User: The target is a porin from Neisseriales.

Target sequence: MKHFAIALALAGLAGGAHAADYMFGAGNGTQQITRTPDGFGIGLNLDYLRDDHKGSAGGAGLEFALPLGPLTVAGGGKLMALSPDSGSATAALVGGRASFDVTPKIKLFGQAYYAPSSFASGSVNRVNDYAAGVRWNVVGPLSVEAGYRYFDIRRDNDSRSRKLADGAYLGAGLSF

Starting antibody Fv, numbered sequentially along each chain: VH: QITLKESGPTLVKPTQTLTLTCTVSGFDLTGYSIHWIRQPPGKALEWLGVIIGSFFTLYNAAFMSRLTITKDNSKNQVVLTMNNMDPVDTATYYCARSTHYGWYFEYWGQGTLVTVSS VL: DIQMTQSPSSLSASVGDRVTITCKASQDILIYLAWYQQKPGKAPKLLIYDASTRFTGVPDRFSGSGYGTDFTFTISSLQPEDIATYFCQQYLSVPLTFGQGTKLEIK

Predicted complex (target, then binder):
């Protein structure tokens, strides 16, 4: 309960005048709140996720997006504070996302971010952050989303590695 | 009121370089994609290319070795340069506006006929 | 490249007639199809986008339908001012491509 209230407050404070997709999602023991830029140029990415048992991660980043008709591609990086139950760390993830408008209201999307050991602190040797799904703009700014998120913190000692997300989720949010 | 207007020479000799200028008004040029499209007499329209933002361009592969599209936001202008003109390039040349996301053309210039002849 | 093929190439009809023009894409283009009207010596005017959505200010007699590869443009009751050439255009992928046009005349 407190983590949802904190995450909602952070999403609200991070909201701006810029075009973005805001989402609260839950599934498979993971909750997440995201802000994904939606527009041409540089935009702010915000990302928070929490696993019920294994801990949380949160961060912010910048993406540059290039719309090409129904296809949008974007690349960038995000700085993540990692708080798994196996010990805190930080990482700089690099990667990108793509989306495709099947109709004006239905969007397919995918993202892949990753950090090698040189971009991460401590015994973390890799962070993987993948997602894919469908977003449906139902009415006005209201949207719903279904997807799959994989967020994996790999350590030198594999028994201390943690997955903060590995499963399907449903979400709702605002797009503007 | 949204307008686009093509300007430049109407007669060009073979092998010469064509330069056409699209001057726009009534909208912020940085927020839209500007396309160049031509229509040979009695034939279908041919898409030449697009400029997205200040520097990002895509060209039709059939023309891309000869085409350059540039944008000067301070002058509200988009410039088409087409090298090594040939009589088959005789056509009416249009500039047209789209959003970055939907490449259908709400607003067109009136067009300019360019004749390539000795 | 995605080829756009229109039928018929030309058409004569009387005022008040229902007119139908078809456009076939060589590949699935989902809904990413627009229709234009072009009068002699003038730039094209947008009529329909996203296969079936009328552009602002376009009269109700103009409509479009279709999905995938087969698209239809209809004038429900032909008016004298509708003499023009009509084109389809796909915008799923580059290069953007146009149909060869259908010349519409009044009997």
């Amino acid at each position: 309960m407190k983590h949802f209230a904190i995450a909602l407050a952070l999403a609200g404070l991070a909201g701006g005048a810029h075009a973005a997709d805001y989402m609260f999602g839950a599934g498979n023991g993971t909750q997440q709140i995201t802000r994904t830029p939606d527009g041409f140029g540089i935009g702010l990415n915000l990302d928070y996720l929490r696993d019920d048992h294994k801990g949380s991660a949160g961060g912010a980043g910048l993406e540059f997006a290039l719309p090409l008709g129904p296809l949008t591609v974007a690349g960038g990086g995000k700085l993540m504070a990692l708080s798994p139950d196996s010990g805190s760390a930080t990482a700089a993830l690099v990667g990108g996302r793509a989306s495709f408008d099947v109709t004006p209201k239905i969007k397919l999307f995918g993202q892949a971010y990753y950090a090698p050991s040189s971009f991460a602190s401590g015994s973390v040797n890799r962070v993987n952050d993948y997602a894919a799904g469908v977003r449906w703009n139902v009415v006005g700014p209201l949207s719903v989303e279904a997807g799959y998120r994989y967020f994996d913190i790999r350590r030198d000692n594999d028994s201390r590695s943690r997955k903060l997300a590995d499963g399907a989720y449903l979400g709702a949010g605002l797009s503007f | 009121q949204i307008t686009l207007k093509e300007s430049g020479p109407t007669l060009v000799k073979p092998t010469q370089t064509l330069t056409l200028t699209c001057t726009v008004s009534g909208f912020d040029l940085t927020g839209y994609s500007i396309h160049w499209i031509r229509q040979p007499p009695g034939k279908a329209l041919e898409w030449l290319g697009v400029i997205i933002g200040s520097f990002f361009t895509l060209y039709n592969a059939a023309f891309m070795s000869r085409l350059t599209i540039t944008k000067d936001n301070s002058k509200n202008q988009v410039v088409l340069t087409m090298n090594n003109m040939d009589p088959v390039d005789t056509a009416t040349y249009y500039c047209a506006r789209s959003t970055h996301y939907g490449w259908y053309f709400e607003y067109w210039g009136q067009g300019t006929l360019v004749t390539v002849s000795s | 490249d995605i080829q756009m093929t229109q039928s018929p190439s030309s058409l004569s009809a009387s005022v008040g007639d229902r007119v139908t023009i078809t456009c076939k894409a060589s590949q699935d283009i989902l809904i990413y199809l627009a229709w234009y009207q072009q009068k002699p010596g003038k730039a094209p005017k947008l009529l329909i986008y996203d296969a079936s959505t009328r552009f602002t200010g376009v009269p109700d007699r103009f409509s479009g339908s279709g999905y995938g590869t087969d698209f239809t443009f209809t004038i429900s009751s032909l008016q004298p001012e509708d003499i023009a050439t009509y084109f389809c255009q796909q915008y799923l992928s580059v290069p953007l491509t146009f149909g060869q046009g259908t010349k519409l005349e009044i009997k």

Expert: All structures and binding outcomes here are computed, not measured.

User: Is heavy-chain Gly53 to Ser a gain, a loss or neutral for binding?

Expert: A predicted loss. Either residue only grazes target Phe40, but nearby heavy-chain Phe56 loses its packing against that ring, which may account for the drop. The starting design remains the parent.

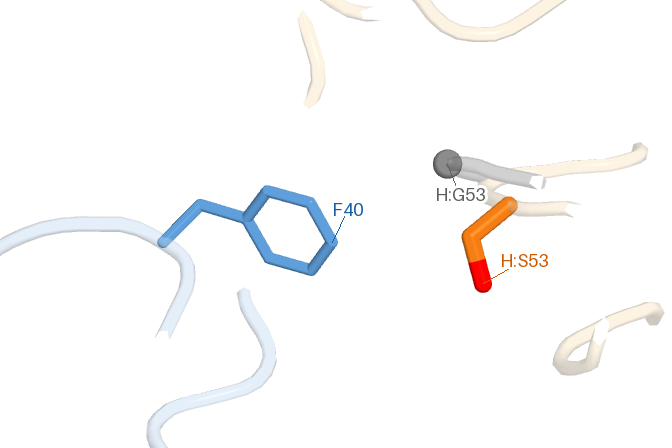
Heavy-chain Gly53 to Ser beside target Phe40, with the old residue gray, the new one orange and the target blue. Dashes in these pictures mark polar contacts in a single prediction; the text counts only contacts that most of the models share.

User: Does light-chain Leu92 to Pro hold the target more firmly than the parent does?

Expert: No, far less firmly, by prediction. Leucine rests against target Phe100, while the proline design has no reliable pose. Proline may sacrifice that hydrophobic contact or distort CDR-L3.

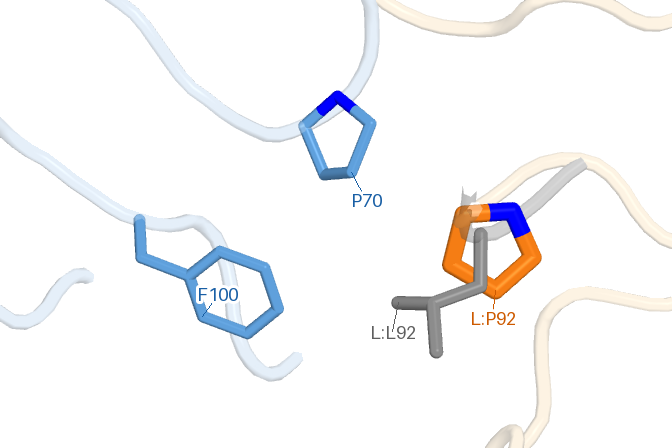
Light-chain Leu92 to Pro, overlaid on the parent's pose near target Pro70 and Phe100.

User: With heavy-chain Phe56 to His, light-chain Leu30 to Asn and light-chain Tyr32 to Phe, is binding tighter or looser?

Expert: Much looser in the model, with no dependable placement. In the parent, Phe56 meets target Phe40, Phe64 and Leu66, and Leu30 meets target Phe100. Tyr32 lies against target Pro70 and hydrogen-bonds to the target's Asp101 backbone. Two hydrophobic side chains turn polar and a hydroxyl disappears, and any of these could matter.

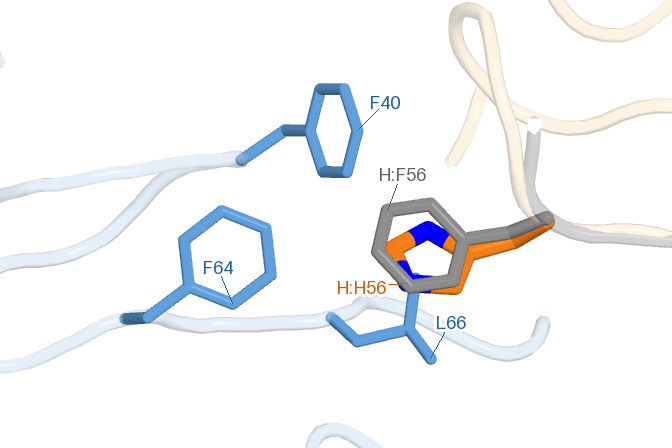
Heavy-chain Phe56 to His, overlaid on the parent's pose near target Phe40, Phe64 and Leu66.

User: How would you label heavy-chain Gly53 to Tyr with light-chain Tyr91 to Met and Leu92 to Ile?

Expert: A large predicted loss. Originally, Gly53 and Tyr91 only brush target Phe40 and Pro70, respectively, while Leu92 packs against target Phe100. The new pose is uncertain, so contacts cannot identify the cause.

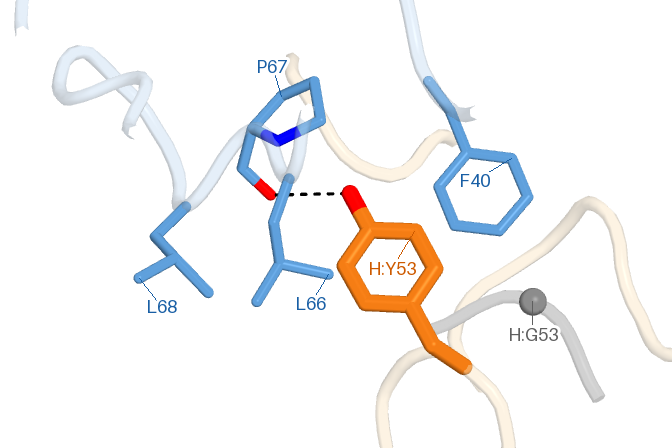
Heavy-chain Gly53 to Tyr near target Phe40, Leu66, Pro67 and Leu68.

User: Does heavy-chain Ser33 to Tyr give a firmer hold?

Expert: No, the predicted hold is about as firm. Serine has no stable contact, whereas tyrosine hydrogen-bonds to the backbone of target Pro67. However, target Phe40 loses both its packing with heavy-chain Phe56 and its backbone hydrogen bond with heavy-chain Tyr101. These changes may cancel, and the parent stays.

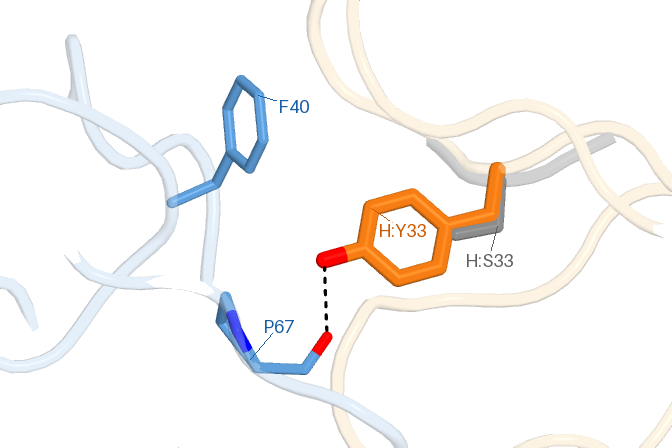
Heavy-chain Ser33 to Tyr near target Phe40 and Pro67, with the parent overlaid on the new pose.

User: Does heavy-chain Gly53 to Ala bind more tightly or more loosely?

Expert: More loosely, by prediction. Glycine hardly touches target Phe40, and the alanine design cannot be placed reliably, so the contacts leave this unexplained.

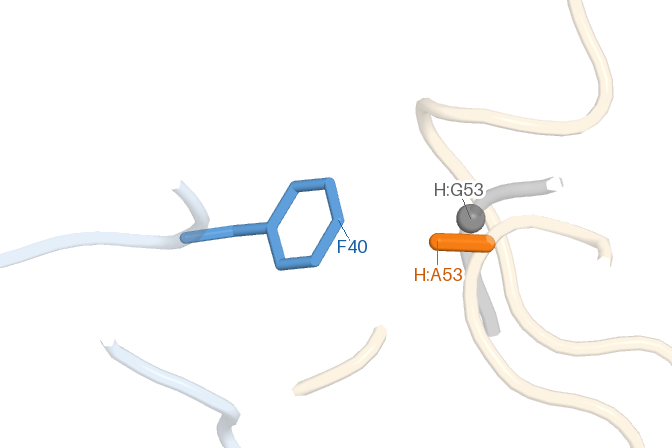
Heavy-chain Gly53 to Ala beside target Phe40.

User: Gain, loss or neutral for heavy-chain Gly53 to Leu and Trp103 to Tyr, plus light-chain Ile31 to His?

Expert: A large computed loss, without a trustworthy pose. In the parent, Gly53 skims target Phe40, Trp103 covers target Leu68 and Gly69, and Ile31 meets target Pro104. A smaller ring or a more polar side chain could weaken that packing, but the substitutions cannot be judged separately.

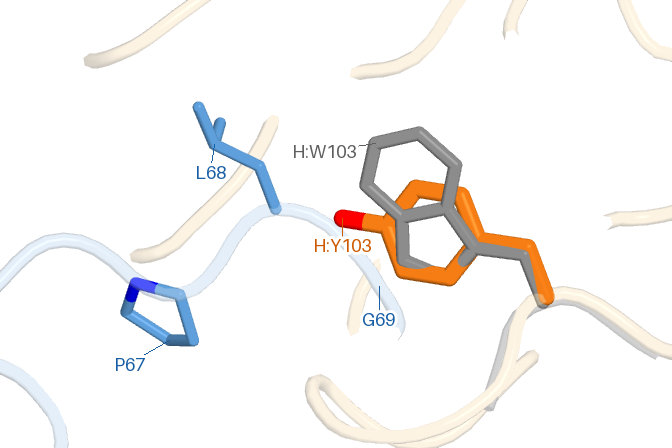
Heavy-chain Trp103 to Tyr, overlaid on the parent's pose near target Pro67, Leu68 and Gly69.

User: Does heavy-chain Tyr101 to Lys leave the target more firmly bound?

Expert: Yes, more firmly in the model. This CDR-H3 position trades a hydrogen bond to the target's Phe40 backbone for a salt bridge with target Asp38, while still packing against target Pro67. Light-chain Leu30 also gains contact with target Val102. The charge pairing seems to outweigh having the target's positive Lys107 nearby. This design becomes the parent.

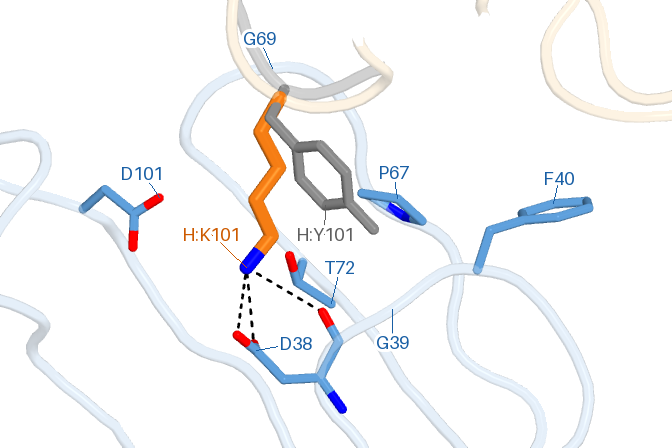
Heavy-chain Tyr101 to Lys among target residues including Asp38, Phe40, Pro67 and Asp101.

User: Is binding tighter or looser with heavy-chain His100 to Tyr and light-chain Tyr32 to Leu and Leu92 to Tyr?

Expert: It is predicted to be far looser, with no settled pose. The parent's His100 packs against target Phe40 and Pro67 and shares a backbone-to-backbone hydrogen bond with target Gly69. Tyr32 touches target Pro70, Asp101 and Val102, and Leu92 touches target Phe100. Leucine's side chain cannot replace tyrosine's hydrogen bond to the target's Asp101 backbone, though the bulkier new tyrosines could also be responsible.

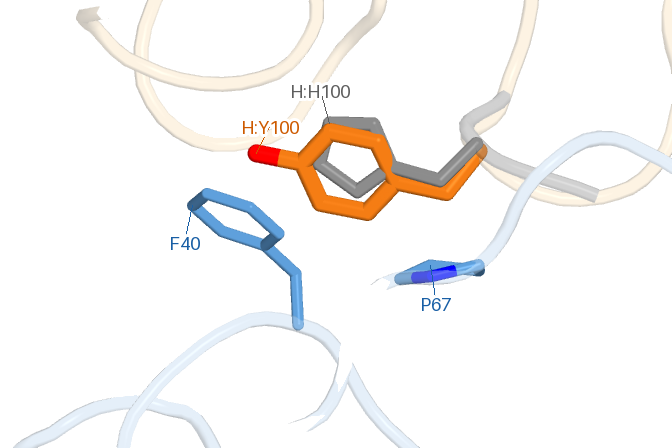
Heavy-chain His100 to Tyr, overlaid on the parent's pose near target Phe40 and Pro67.

User: On this parent, is heavy-chain Ser33 to Tyr a gain, a loss or neutral?

Expert: A predicted gain, and it is carried forward. Tyrosine again reaches from CDR-H1 to the target's Pro67 backbone, making a hydrogen bond serine lacks, and heavy-chain Phe56 again loses target Phe40. This time there is no heavy-chain Tyr101 hydrogen bond to forfeit, and heavy-chain Lys101 adds a salt bridge with target Asp101. That context may explain the different outcome.

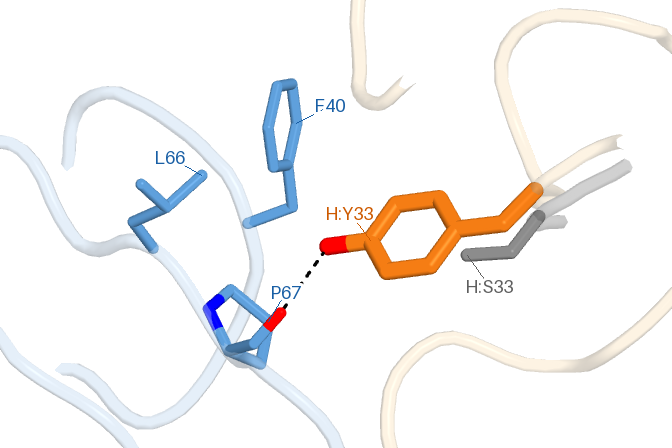
Heavy-chain Ser33 to Tyr near target Phe40, Leu66 and Pro67.

User: Does heavy-chain Gly53 to Met hold the target more firmly?

Expert: No, about as firmly by prediction, so the parent stays. Where glycine grazes target Phe40, methionine reaches target Phe64, and heavy-chain Ile52 picks up target Leu68. But heavy-chain Phe56 loses target Phe64, suggesting that packing is mostly redistributed.

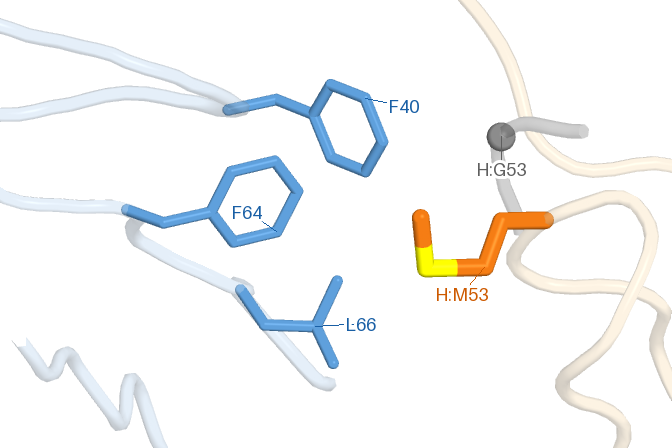
Heavy-chain Gly53 to Met near target Phe40, Phe64 and Leu66.

User: Does light-chain Ile31 to Val tighten or loosen binding?

Expert: Neither; predicted binding is similar, and the parent stays. The shorter valine in CDR-L1 nearly loses touch with target Pro104, while light-chain Asp50 now packs there, perhaps compensating.

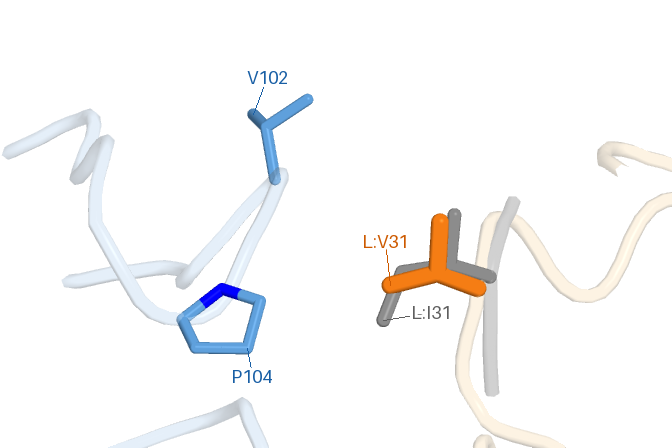
Light-chain Ile31 to Val near target Val102 and Pro104.

User: What label does heavy-chain Lys101 to Val get?

Expert: A large predicted loss. Lysine's salt bridges with target Asp38 and Asp101 vanish, as does its packing against target Pro67, and valine merely brushes target Gly69 and Pro70. Heavy-chain His100 also loses target Phe40, and light-chain Leu30 loses target Val102. Both reach and positive charge appear to matter here.

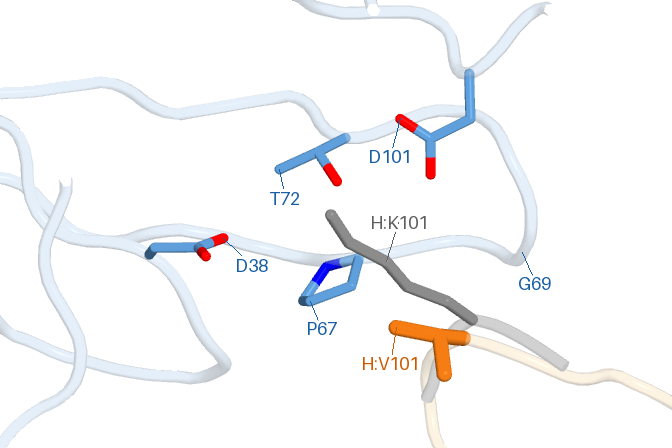
Heavy-chain Lys101 to Val among target residues including Asp38, Pro67, Gly69 and Asp101.

User: Is the hold firmer with heavy-chain Gly53 to Met, Phe55 to Asp and Glu106 to Asp together?

Expert: Yes, firmer in the model, and all three pass into the parent. Methionine replaces glycine's glancing contact with packing against target Phe64 and Leu66, and heavy-chain Ile52 gains target Leu68. Heavy-chain Phe56 loses target Phe64, and heavy-chain Lys101 loses its bridge to target Asp101. Heavy-chain positions 55 and 106 have no stable target contact before or after. Since methionine alone is neutral, the gain belongs to the combination, and the contacts do not fully explain it.

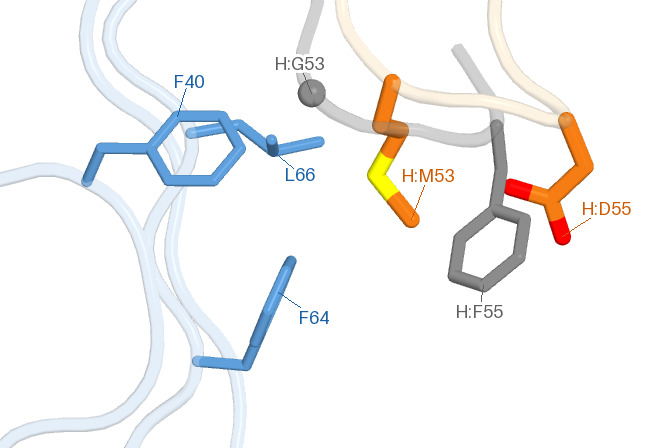
Heavy-chain Gly53 to Met and Phe55 to Asp, shown with target Phe40, Phe64 and Leu66.

User: Does heavy-chain Ile52 to Leu bind more tightly or more loosely?

Expert: Far more loosely, by prediction. Isoleucine sits against target Leu68, whereas the leucine design has no reliable pose. The two are equal in size, so the position of the branch may matter for packing or for the shape of CDR-H2.

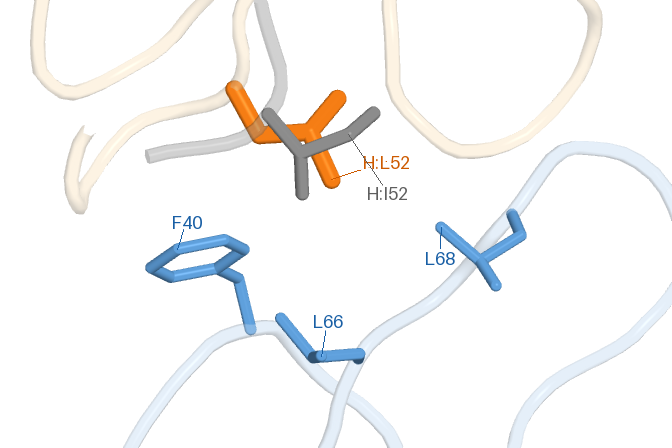
Heavy-chain Ile52 to Leu, overlaid on the parent's pose near target Phe40, Leu66 and Leu68.

User: Is light-chain Ile31 to Leu a gain, a loss or neutral?

Expert: Neutral in the prediction, so it is not kept. Leucine retains isoleucine's contact with target Pro104 and adds target Thr103, while heavy-chain Ile52 gains target Leu66. Extra contacts need not strengthen predicted binding.

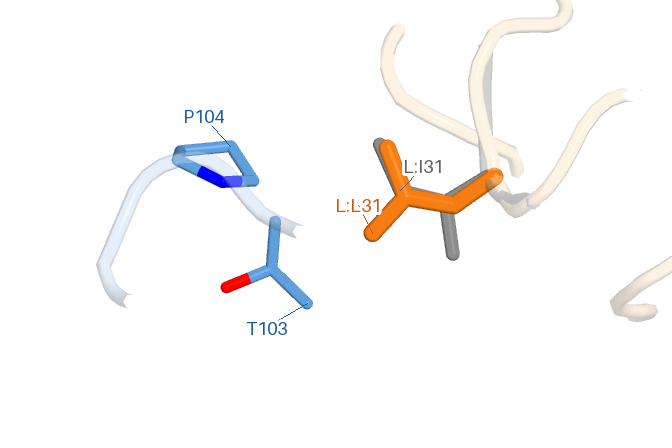
Light-chain Ile31 to Leu near target Thr103 and Pro104.

User: Which design is best overall?

Expert: The one carrying heavy-chain Ser33 to Tyr, Gly53 to Met, Phe55 to Asp, Tyr101 to Lys and Glu106 to Asp. It is predicted to bind far better than the start, with a confidently modelled interface.

Its sequence: VH: QITLKESGPTLVKPTQTLTLTCTVSGFDLTGYYIHWIRQPPGKALEWLGVIIMSDFTLYNAAFMSRLTITKDNSKNQVVLTMNNMDPVDTATYYCARSTHKGWYFDYWGQGTLVTVSS VL: DIQMTQSPSSLSASVGDRVTITCKASQDILIYLAWYQQKPGKAPKLLIYDASTRFTGVPDRFSGSGYGTDFTFTISSLQPEDIATYFCQQYLSVPLTFGQGTKLEIK

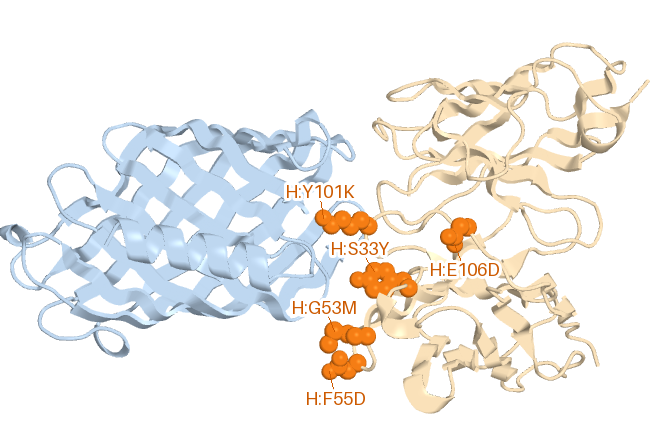
The whole final complex, with the target pale blue, the binder pale orange and side chains that differ from the start as orange spheres.

User: What does this target want from a binder?

Expert: The predictions favor hydrophobic packing along target Phe64, Leu66 and Leu68, supplied by heavy-chain Ile52, Met53, Phe56 and Trp103. Met53 helps only in the design that also has heavy-chain Asp55 and Asp106. They favor a long, positive side chain at heavy-chain 101 to reach target Asp38, together with heavy-chain Tyr33 and His100, which pack against target Phe40 and hydrogen-bond to the target backbone.

Light-chain Tyr32 adds another hydrogen bond to that backbone, and light-chain Leu30 and Leu92 cover target Phe100. Light-chain 31 accepts Ile, Val or Leu.

The predictions disfavor Leu at heavy-chain 52, Ser or Ala at heavy-chain 53, Val at heavy-chain 101 and Pro at light-chain 92. They also argue against replacing several contacting residues at once, since every such design fares far worse.